User: The target is a YlxR domain-containing protein from Humidesulfovibrio mexicanus, and the sequence may be just one domain of it. The binder is an antibody Fv with a heavy chain (HC) and a light chain (LC).
Target sequence: MTTAELATGPVRMCCICRQRRAKAELLRHVRAATGEGFVPDPRGIMPGRGLYVCDQGECRERFLRYGDRRKKR
Starting design: VH: QVQLVQSGAEVKKPGSSVKVSCKASGGNFSLYVISWVRQAPGQGLEWMGGIYSALGKINYAQKFQGRVTITADESTSTAYMELSSLRSEDTAVYYCARGLLRFKGGQLFTAGELYIWGQGTTVTVSS VL: QSALTQPASVSASPGQSITISCTGTSSDIGRFNYVSWYQQHPGKAPKLLIFDVSKRASGVSHRFSGSKSGNTASLTISGLQAEDEADYYCSSATSSNQLVFGTGTKVTVL

Predicted starting complex, target first:
Amino acid sequence: MTTAELATGPVRMCCICRQRRAKAELLRHVRAATGEGFVPDPRGIMPGRGLYVCDQGECRERFLRYGDRRKKR
Amino acid sequence: QVQLVQSGAEVKKPGSSVKVSCKASGGNFSLYVISWVRQAPGQGLEWMGGIYSALGKINYAQKFQGRVTITADESTSTAYMELSSLRSEDTAVYYCARGLLRFKGGQLFTAGELYIWGQGTTVTVSS
Amino acid sequence: QSALTQPASVSASPGQSITISCTGTSSDIGRFNYVSWYQQHPGKAPKLLIFDVSKRASGVSHRFSGSKSGNTASLTISGLQAEDEADYYCSSATSSNQLVFGTGTKVTVL
Repeated sequence: MTTAELATGPVRMCCICRQRRAKAELLRHVRAATGEGFVPDPRGIMPGRGLYVCDQGECRERFLRYGDRRKKR
Repeated sequence: QVQLVQSGAEVKKPGSSVKVSCKASGGNFSLYVISWVRQAPGQGLEWMGGIYSALGKINYAQKFQGRVTITADESTSTAYMELSSLRSEDTAVYYCARGLLRFKGGQLFTAGELYIWGQGTTVTVSS
Repeated sequence: QSALTQPASVSASPGQSITISCTGTSSDIGRFNYVSWYQQHPGKAPKLLIFDVSKRASGVSHRFSGSKSGNTASLTISGLQAEDEADYYCSSATSSNQLVFGTGTKVTVL
């Protein structure tokens, strides 16, 4: 463990509410192989561009609907 | 909007099994937690378990471990709860409800808030 | 795991405020902000009122509010109305990834 991690640890932004949080408090998602929607990647090992969502219920619900926004909404 | 429609009432004999279905409309079914909650006549709510099919994550209440099986069919957007070795005290209304996978400190939880509830399925266990 | 403890019943007159307690442990209410409250009218499925301790679900009156302190969560109903007569349940996640409900509280409007 390096001293660089003692201050804050890694930080990411929730793609819904835009608030910065510790990475451990966010769930990474990647685009589904079908191109429709997202799948969670809790281990952070899936290839592709990741989106991070915080654990607030509103953010989680809105994120799931975000993946379907190729239609009028 | 999103609706959960459950299968109809059942009358079962002690020692048999019951399988209740819960069909979801709207949204990406596999990305929501479908939970099962029962309520015996005049009693409170009792969580039985839940499934998050996108990750194959199933979680059973300790009380029901070994007697309950929760499954999902993503192609029909339907979750199922099967309770075996039925007894008279299993007489209850069985609800399915939709929630979200929660995440804290690296741990996944299927035990979040339940936004949408099915209409309930009455199961009566009598000889 | 034990059910969260709620008073069996609470009553008050229209226009008054009531508070329903929900007591758990340091492994559930004391550990997570995954506290929810549900309203259930006779013969109906439960309806989510409050989630994440204090957030109102869509369409829920501002007369309902939630809070917690330590291992106890609280639901407050202000300006009590006849339609608030129902059963109320709290719930919480536990550290063992269980969902636990409270014992339920019957609210009577006098």
Where on the target does the binder sit?

Reply: On a surface built from several parts. Helices contribute A24, E25, G57, E58, R60, E61, L64, R65, G67 and D68. Strands contribute L27, F38, V39 and P40, and loops add L26, E36, G37, P42, D55 and Q56. So greasy patches sit beside acidic residues. Binder numbers run sequentially along each chain.

User: What holds the starting design there, and how are variants judged?

Reply: Mostly HC. In CDR-H1, L31 and Y32 pack against target L64. In CDR-H2, Y52 and L55 cover target P40, and L55 also reaches P42. In CDR-H3, R102 forms a salt bridge with target D55, F103 rests on target E25, L26 and L27, and L100 lies against target R60 and E61. LC adds Y34 at target D55 and D52 at target G57. Every structure and every binding label here is computed, not measured in an experiment. Each variant is compared with the baseline, the best design so far.

User: First variant: LC D to E at position 52, in CDR-L2. What happens?

Reply: Predicted affinity hardly moves, so the baseline stays. Both side chains hydrogen-bond to the backbone of target G57. The longer E52 also brings its negative charge close to target E58, while LC K55 gains a salt bridge with that same E58 and HC L100 loses its packing on target R60. The likely reading is that these small gains and losses cancel.

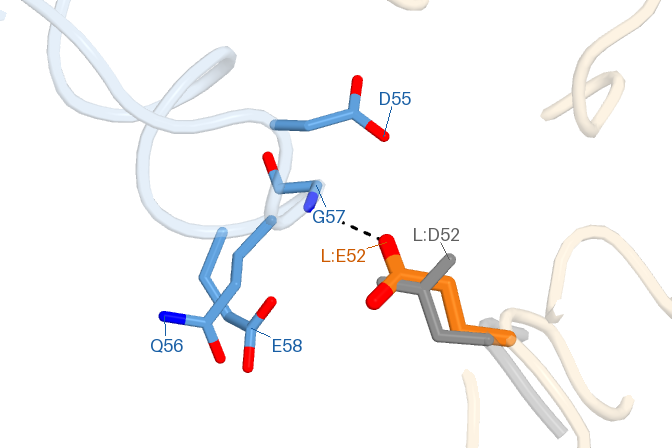
LC D to E at position 52 beside target D55, G57 and E58, with the old side chain in gray, the new one in orange and the target's residues in blue. Only one of the repeated predictions is pictured each time, with dashes for its possible hydrogen bonds; the text follows the consensus of the predictions, so the two can differ.

User: Next, two changes in CDR-H3: HC R to K at position 102 and HC G to T at position 105.

Reply: Predicted affinity decreases sharply, and the baseline is kept. R102 had bonded to target D55 through both a salt bridge and a hydrogen bond to its backbone, and the backbone of G105 had hydrogen-bonded to target E25. With K102 and T105, the model settles on no reliable arrangement, so there are no new contacts to interpret. Lysine keeps the positive charge, which suggests that charge alone may not be enough at 102, but the G105 change could equally be to blame.

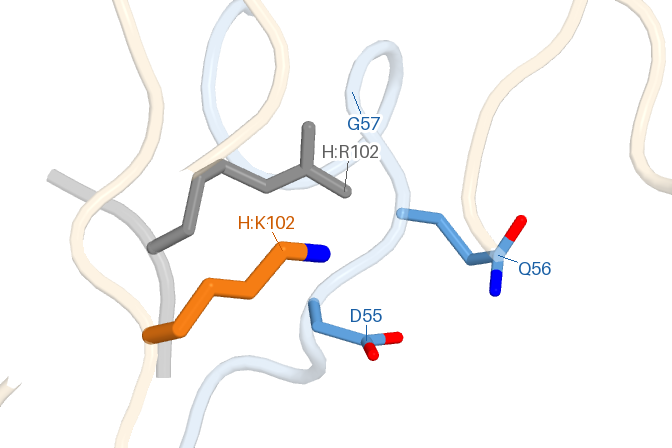
HC R to K at position 102, with target D55, Q56 and G57.

User: Now HC T to I at position 110 and HC E to H at position 113, both in CDR-H3.

Reply: This variant increases predicted affinity, and both changes go into the new baseline. Position 110 has no steady contact with the target before or after. E113 only grazed target G57, whereas H113 packs against it. Nearby, HC L31 moves from target L64 to F38, L100 gains L64 and L108 gains L27, while K104 and G105 lose their bonds to E25. Removing a negative charge near target E61 may help, though the two changes are not separated.

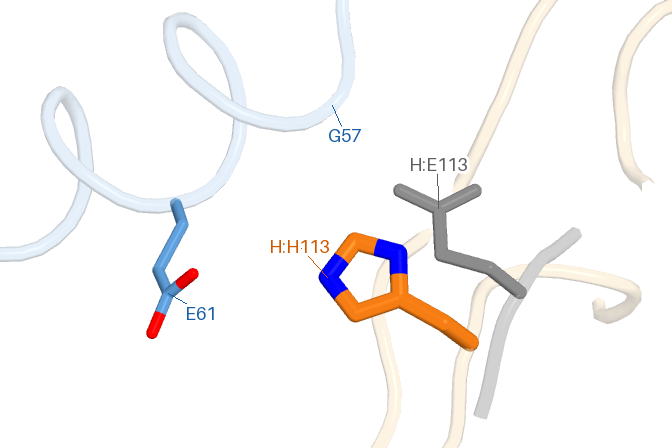
HC E to H at position 113, near target G57 and E61.

User: What about HC L to F at position 55, in CDR-H2, with HC L to Q at position 101, in CDR-H3?

Reply: Predicted affinity decreases, so neither change is kept. F55 still covers target P40 and P42, as L55 did. L101 had packed on target P40 while its backbone hydrogen-bonded to R60; Q101 loses both and rests on L27 instead. A polar side chain probably suits this greasy surface poorly, but the pair was tried together, so the blame can't be assigned.

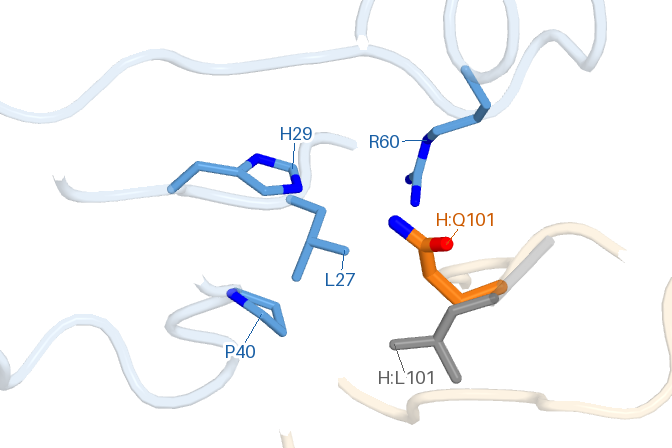
HC L to Q at position 101, with target L27, P40 and R60.

User: Then three changes: HC K to L at position 57 in CDR-H2, HC Y to R at position 115 in CDR-H3, and LC T to D at position 94 in CDR-L3.

Reply: Here predicted affinity increases, and all three changes join the baseline. Positions 57 and LC 94 make no steady target contact in either version. Y115 packed on target E61, while R115 comes only marginally near it in this model. Elsewhere, HC N28 gains a hydrogen bond to target D68 and L31 regains L64. A positive charge facing E61 is a plausible benefit, but the contacts don't really explain the gain or show which change earns it.

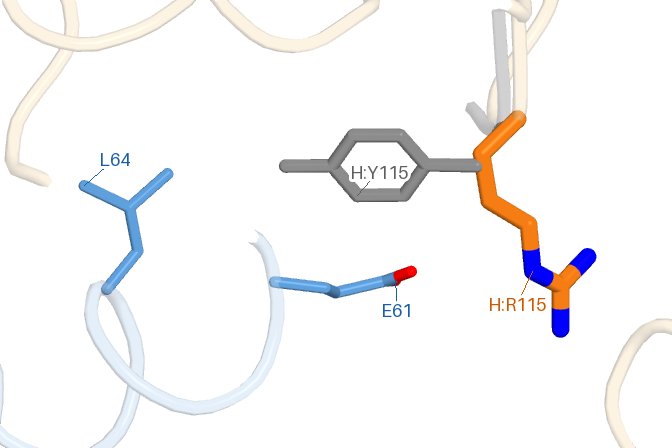
HC Y to R at position 115, with target E61 and L64.

User: Next, HC Y to N at position 32, in CDR-H1, and HC R to Y at position 102.

Reply: A steep decrease in predicted affinity, and the baseline is unchanged. Y32 packed on target L64; the smaller N32 scarcely reaches it. Y102 still rests on target D55 but loses the salt bridge and hydrogen bond that R102 made. HC R98 gains a salt bridge with target E61, yet N28 loses its bond to D68. Tyrosine has no positive charge to offer D55, a likely part of the loss, though the Y32 change may share it.

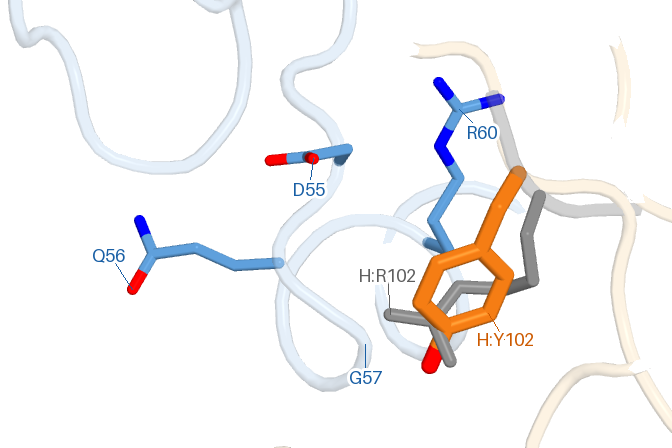
HC R to Y at position 102, with target D55, Q56 and G57.

User: How about more aromatic bulk: HC Y to W at position 52, HC L to W at position 55 and HC H to Y at position 113?

Reply: Predicted affinity stays level, and the baseline stands. W52 covers target P42 as well as P40. W55 hydrogen-bonds to the backbone of P40 and spreads over D41, P42, R43 and I45. Y113 packs on target G57 and E61 and hydrogen-bonds to E61, where H113 merely brushed both. Against that, L31 leaves target F38 and V39, and L101 leaves P40. The extra bulk seems to be paid for by contacts lost elsewhere.

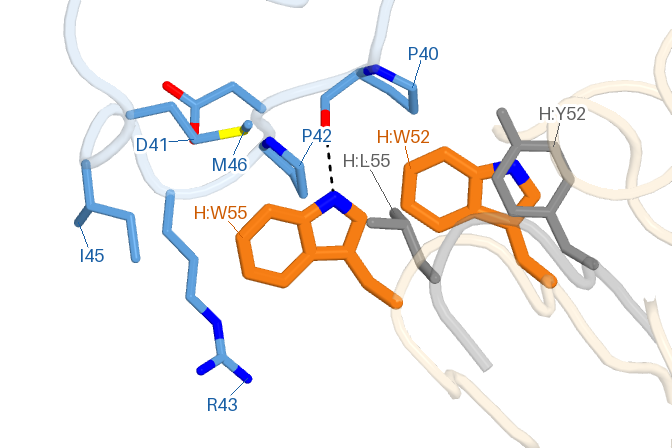
HC Y to W at position 52 and L to W at position 55, around target P40, P42, R43 and I45.

User: And a single change, HC L to R at position 55?

Reply: It decreases predicted affinity, so L55 remains in the baseline. R55 gains a hydrogen bond to the backbone of target P40 and still packs on that proline, but it no longer covers P42. Because nothing else was changed, the drop belongs to this position. A charged side chain is probably a poorer match for the two prolines than a greasy one.

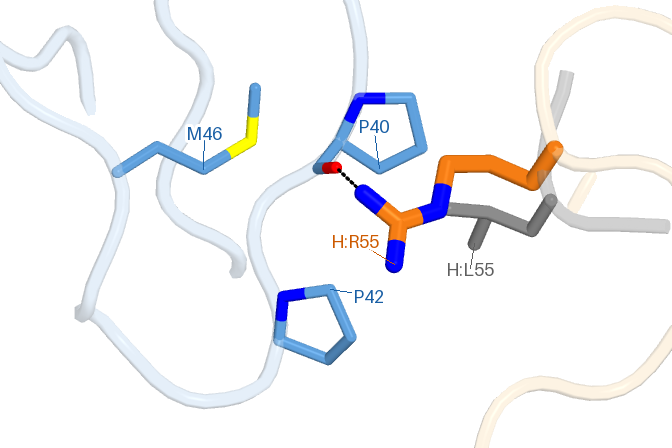
HC L to R at position 55, with target P40 and P42.

User: Now HC N to R at position 28, in CDR-H1, with HC L to I at position 55.

Reply: Again predicted affinity falls, and the baseline holds. R28 looks well placed: it forms a salt bridge with target D68 and packs on G67, D68 and K71, replacing N28's hydrogen bond to D68. I55, however, makes only marginal contact with target P40 and P42, where L55 packed firmly. That lost packing may outweigh the new salt bridge, but the two changes aren't separated.

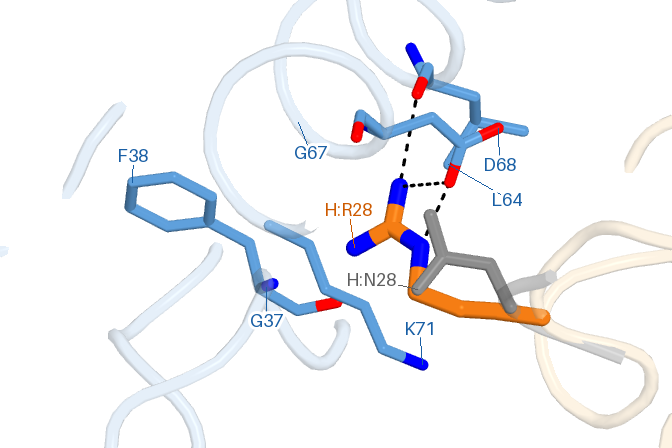
HC N to R at position 28, with target G67, D68 and K71.

User: Next, HC L to I at position 31, HC Y to L at position 32 and HC F to Y at position 103.

Reply: No real shift in predicted affinity, so the baseline carries on. I31 keeps target L64 but gives up F38 and V39. L32 still packs on L64. Y103 stays on target L26 and L27, with its backbone still hydrogen-bonded to D55, but leaves E25. HC R98 gains a salt bridge with target E61, while N28 loses D68 and L101 loses its backbone bond to R60. The new side chains probably remain greasy enough to keep the core of the contact.

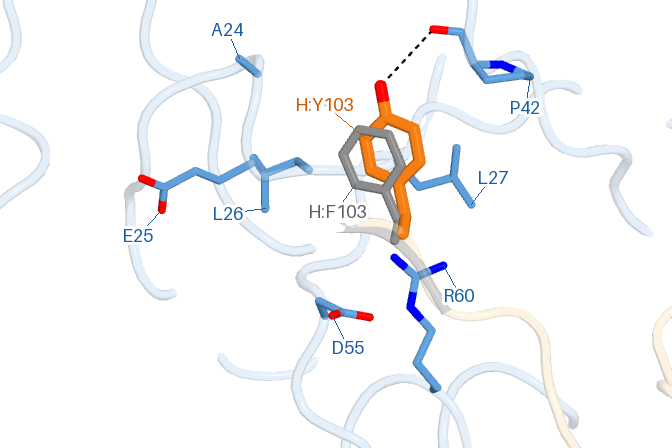
HC F to Y at position 103, with target E25, L26, L27 and D55.

User: What if HC R goes to Y at position 102 and HC F to V at position 103?

Reply: Predicted affinity drops by a large margin, and the baseline is kept. Y102 packs on target D55 and G57 but makes neither the salt bridge nor the hydrogen bond of R102. V103 holds on to target L27 alone, losing E25, L26 and the backbone bond to D55. Valine is much smaller than phenylalanine, so it likely fills this patch less well, but the loss can't be divided between the two neighbours.

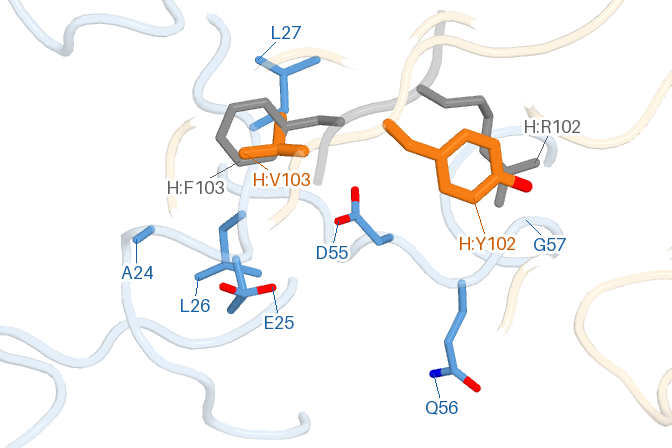
HC R to Y at position 102 and F to V at position 103, with target L26, L27, D55 and G57.

User: Then HC L to V at position 101 and HC L to N at position 108, both in CDR-H3.

Reply: Predicted affinity is about unchanged, and the baseline stays. V101 leaves target P40 but keeps its backbone hydrogen bond to R60. N108 has no steady contact, where L108 had covered target L27 and P42. HC F103 picks up P42 and L100 picks up G57, while L31 loses F38 and V39 and L55 loses P40. Neighbouring side chains may be making up for part of the loss.

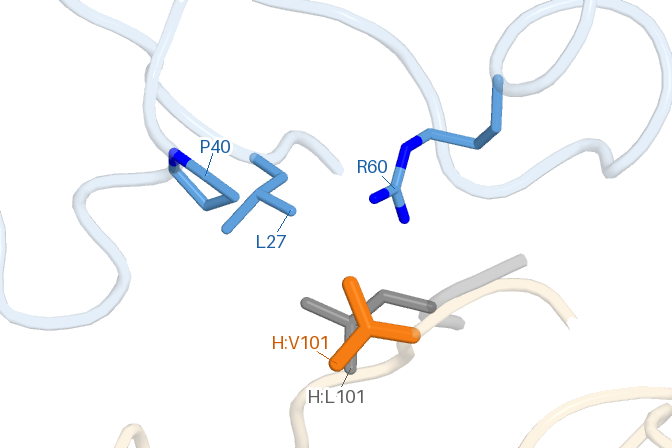
HC L to V at position 101, with target L27, P40 and R60.

User: A single change next: HC Y to F at position 52.

Reply: Predicted affinity increases, and F52 enters the baseline. Both rings pack on target P40, and the tyrosine's hydroxyl had made no hydrogen bond to the target. Losing that polar group at a greasy contact may be what helps. In the same model, the backbone of HC N28 and the side chain of Y32 both gain hydrogen bonds to target D68, though L31 gives up L64.

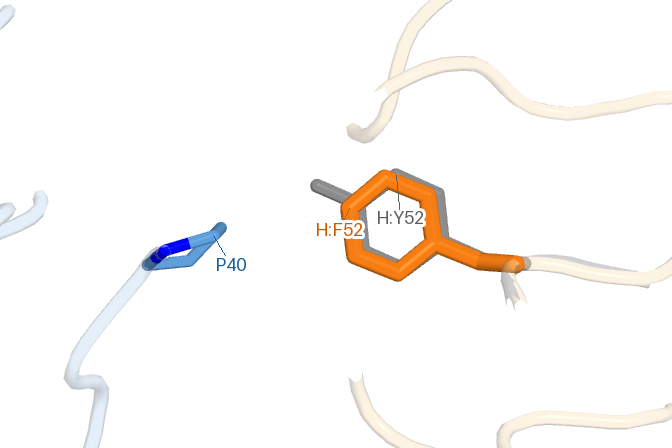
HC Y to F at position 52, against target P40.

User: Now HC L to N at position 100 and HC L to V at position 108.

Reply: That brings a large decrease in predicted affinity, so the baseline is unchanged. L100 packed on target R60 and E61; N100 hydrogen-bonds to R60 but loses E61. V108 keeps target P42 and loses L27. HC L31 also leaves G37 and V39. One new polar bond probably doesn't repay the lost greasy packing, but with two changes made together, it's unclear which matters more.

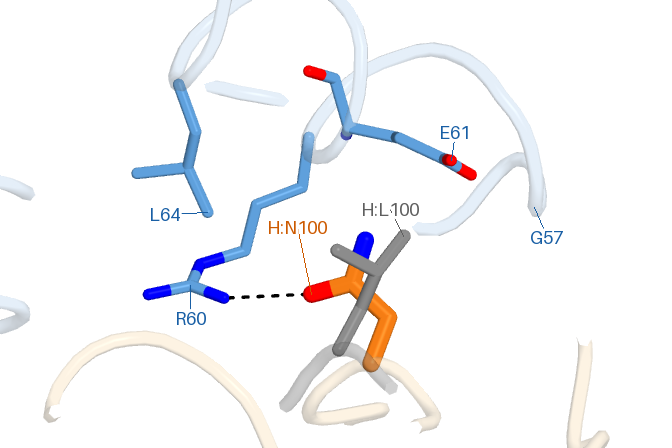
HC L to N at position 100, with target G57, R60 and E61.

User: What about HC S to P at position 53, in CDR-H2, with HC K to R at position 104, in CDR-H3?

Reply: Predicted affinity is essentially the same, and the baseline remains. Position 53 has no steady target contact either way, and K104 and R104 both sit at the fringe of target D55. The only loss is F103's packing on E25. The two changes fall where little seems to be at stake and keep the charge at 104, which fits a flat result.

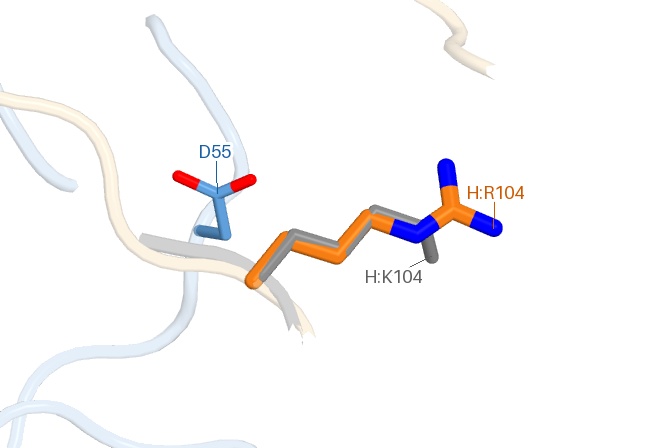
HC K to R at position 104, near target D55.

User: Next, HC N to L at position 28, HC L to F at position 31 and HC L to F at position 101.

Reply: Predicted affinity decreases, and none of the three is kept. N28 had hydrogen-bonded to target D68 and to the backbone of G67; L28 only packs, on E36 and D68. F31 spreads further, over target A32, E36, G37, F38 and V39. F101 adds L27 and R60 to its packing and keeps its backbone bond to R60. Yet Y32 loses its bond to D68, and L55 and L108 lose P42. Leucine's inability to hydrogen-bond through its side chain may be costly beside D68, though the changes came together.

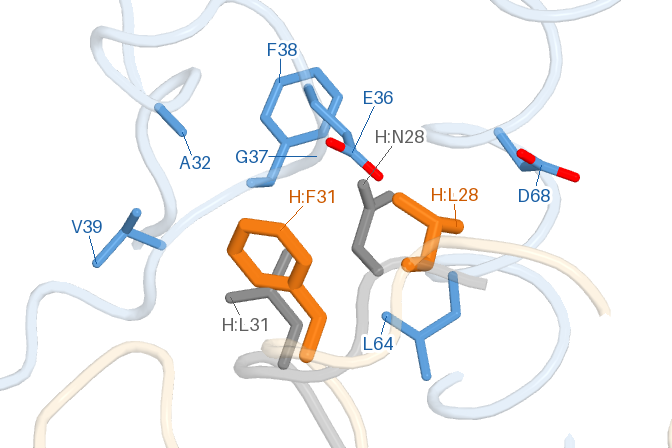
HC N to L at position 28 and L to F at position 31, with target E36, G37, F38, V39 and D68.

User: And HC Y to D at position 32, on its own?

Reply: A large decrease in predicted affinity, and the baseline is retained. Y32 packed on target L64 and D68 and hydrogen-bonded to D68. D32 barely meets L64 and loses D68 altogether. N28 also loses its side-chain bond to D68, and L31 leaves G37 and V39 for L64. Placing one negative charge near another is the likely problem, and here the change is isolated.

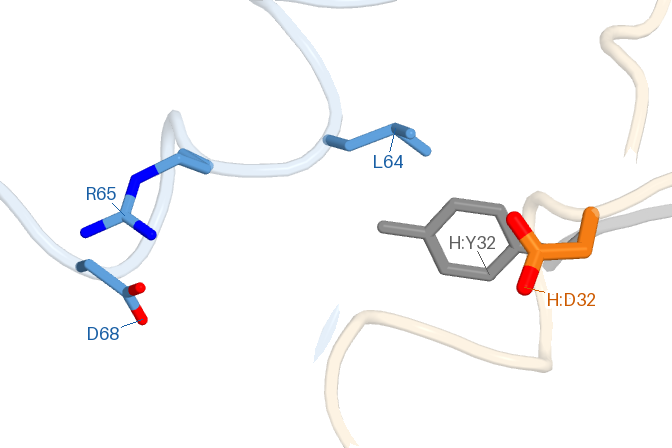
HC Y to D at position 32, with target L64, R65 and D68.

User: Which design is best overall?

Reply: The baseline with Y52F, K57L, T110I, E113H and Y115R in HC and T94D in LC. Its predicted affinity is far above that of the starting design, and its modelled interface is confident. Whether it really binds is unknown.
Final design: VH: QVQLVQSGAEVKKPGSSVKVSCKASGGNFSLYVISWVRQAPGQGLEWMGGIFSALGLINYAQKFQGRVTITADESTSTAYMELSSLRSEDTAVYYCARGLLRFKGGQLFIAGHLRIWGQGTTVTVSS VL: QSALTQPASVSASPGQSITISCTGTSSDIGRFNYVSWYQQHPGKAPKLLIFDVSKRASGVSHRFSGSKSGNTASLTISGLQAEDEADYYCSSADSSNQLVFGTGTKVTVL

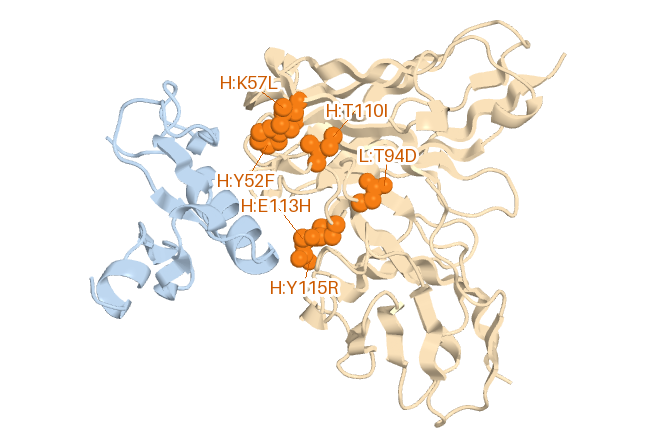
The whole final complex, with the target in pale blue, the binder in pale orange and the side chains that differ from the start as orange spheres.

User: So what does this target want from a binder?

Reply: The predictions favor greasy side chains over the target's greasy patches, and well-placed polar or positive ones at its acidic residues.

At target P40 and P42, they favor phenylalanine at HC 52 and leucine at HC 55. Arginine at 55 is unfavorable on its own, and isoleucine and phenylalanine there appear only in weaker combinations. Tryptophan at both positions brings no gain.

At target D55, keep HC R102: every variant that replaces it falls far, though always with a second change. Beside it, F103 covers L26 and L27; tyrosine is tolerated in company, while valine appears in a much weaker pair.

Near target L64 and D68, HC Y32 should stay aromatic or at least greasy, and never acidic. N28 suits D68 through hydrogen bonds; its replacements, arginine and leucine, both sit in weaker combinations.

Along target R60 and E61, leucine at HC 100 looks worth keeping. Position 101 tolerates valine in company, but glutamine and phenylalanine occur in weaker sets. H113 and R115 both bond to E61 in the final model, which suits its negative charge, although neither was tested alone.

Above all, avoid trading greasy packing for a single new polar bond, and don't assume that more contact means stronger predicted binding.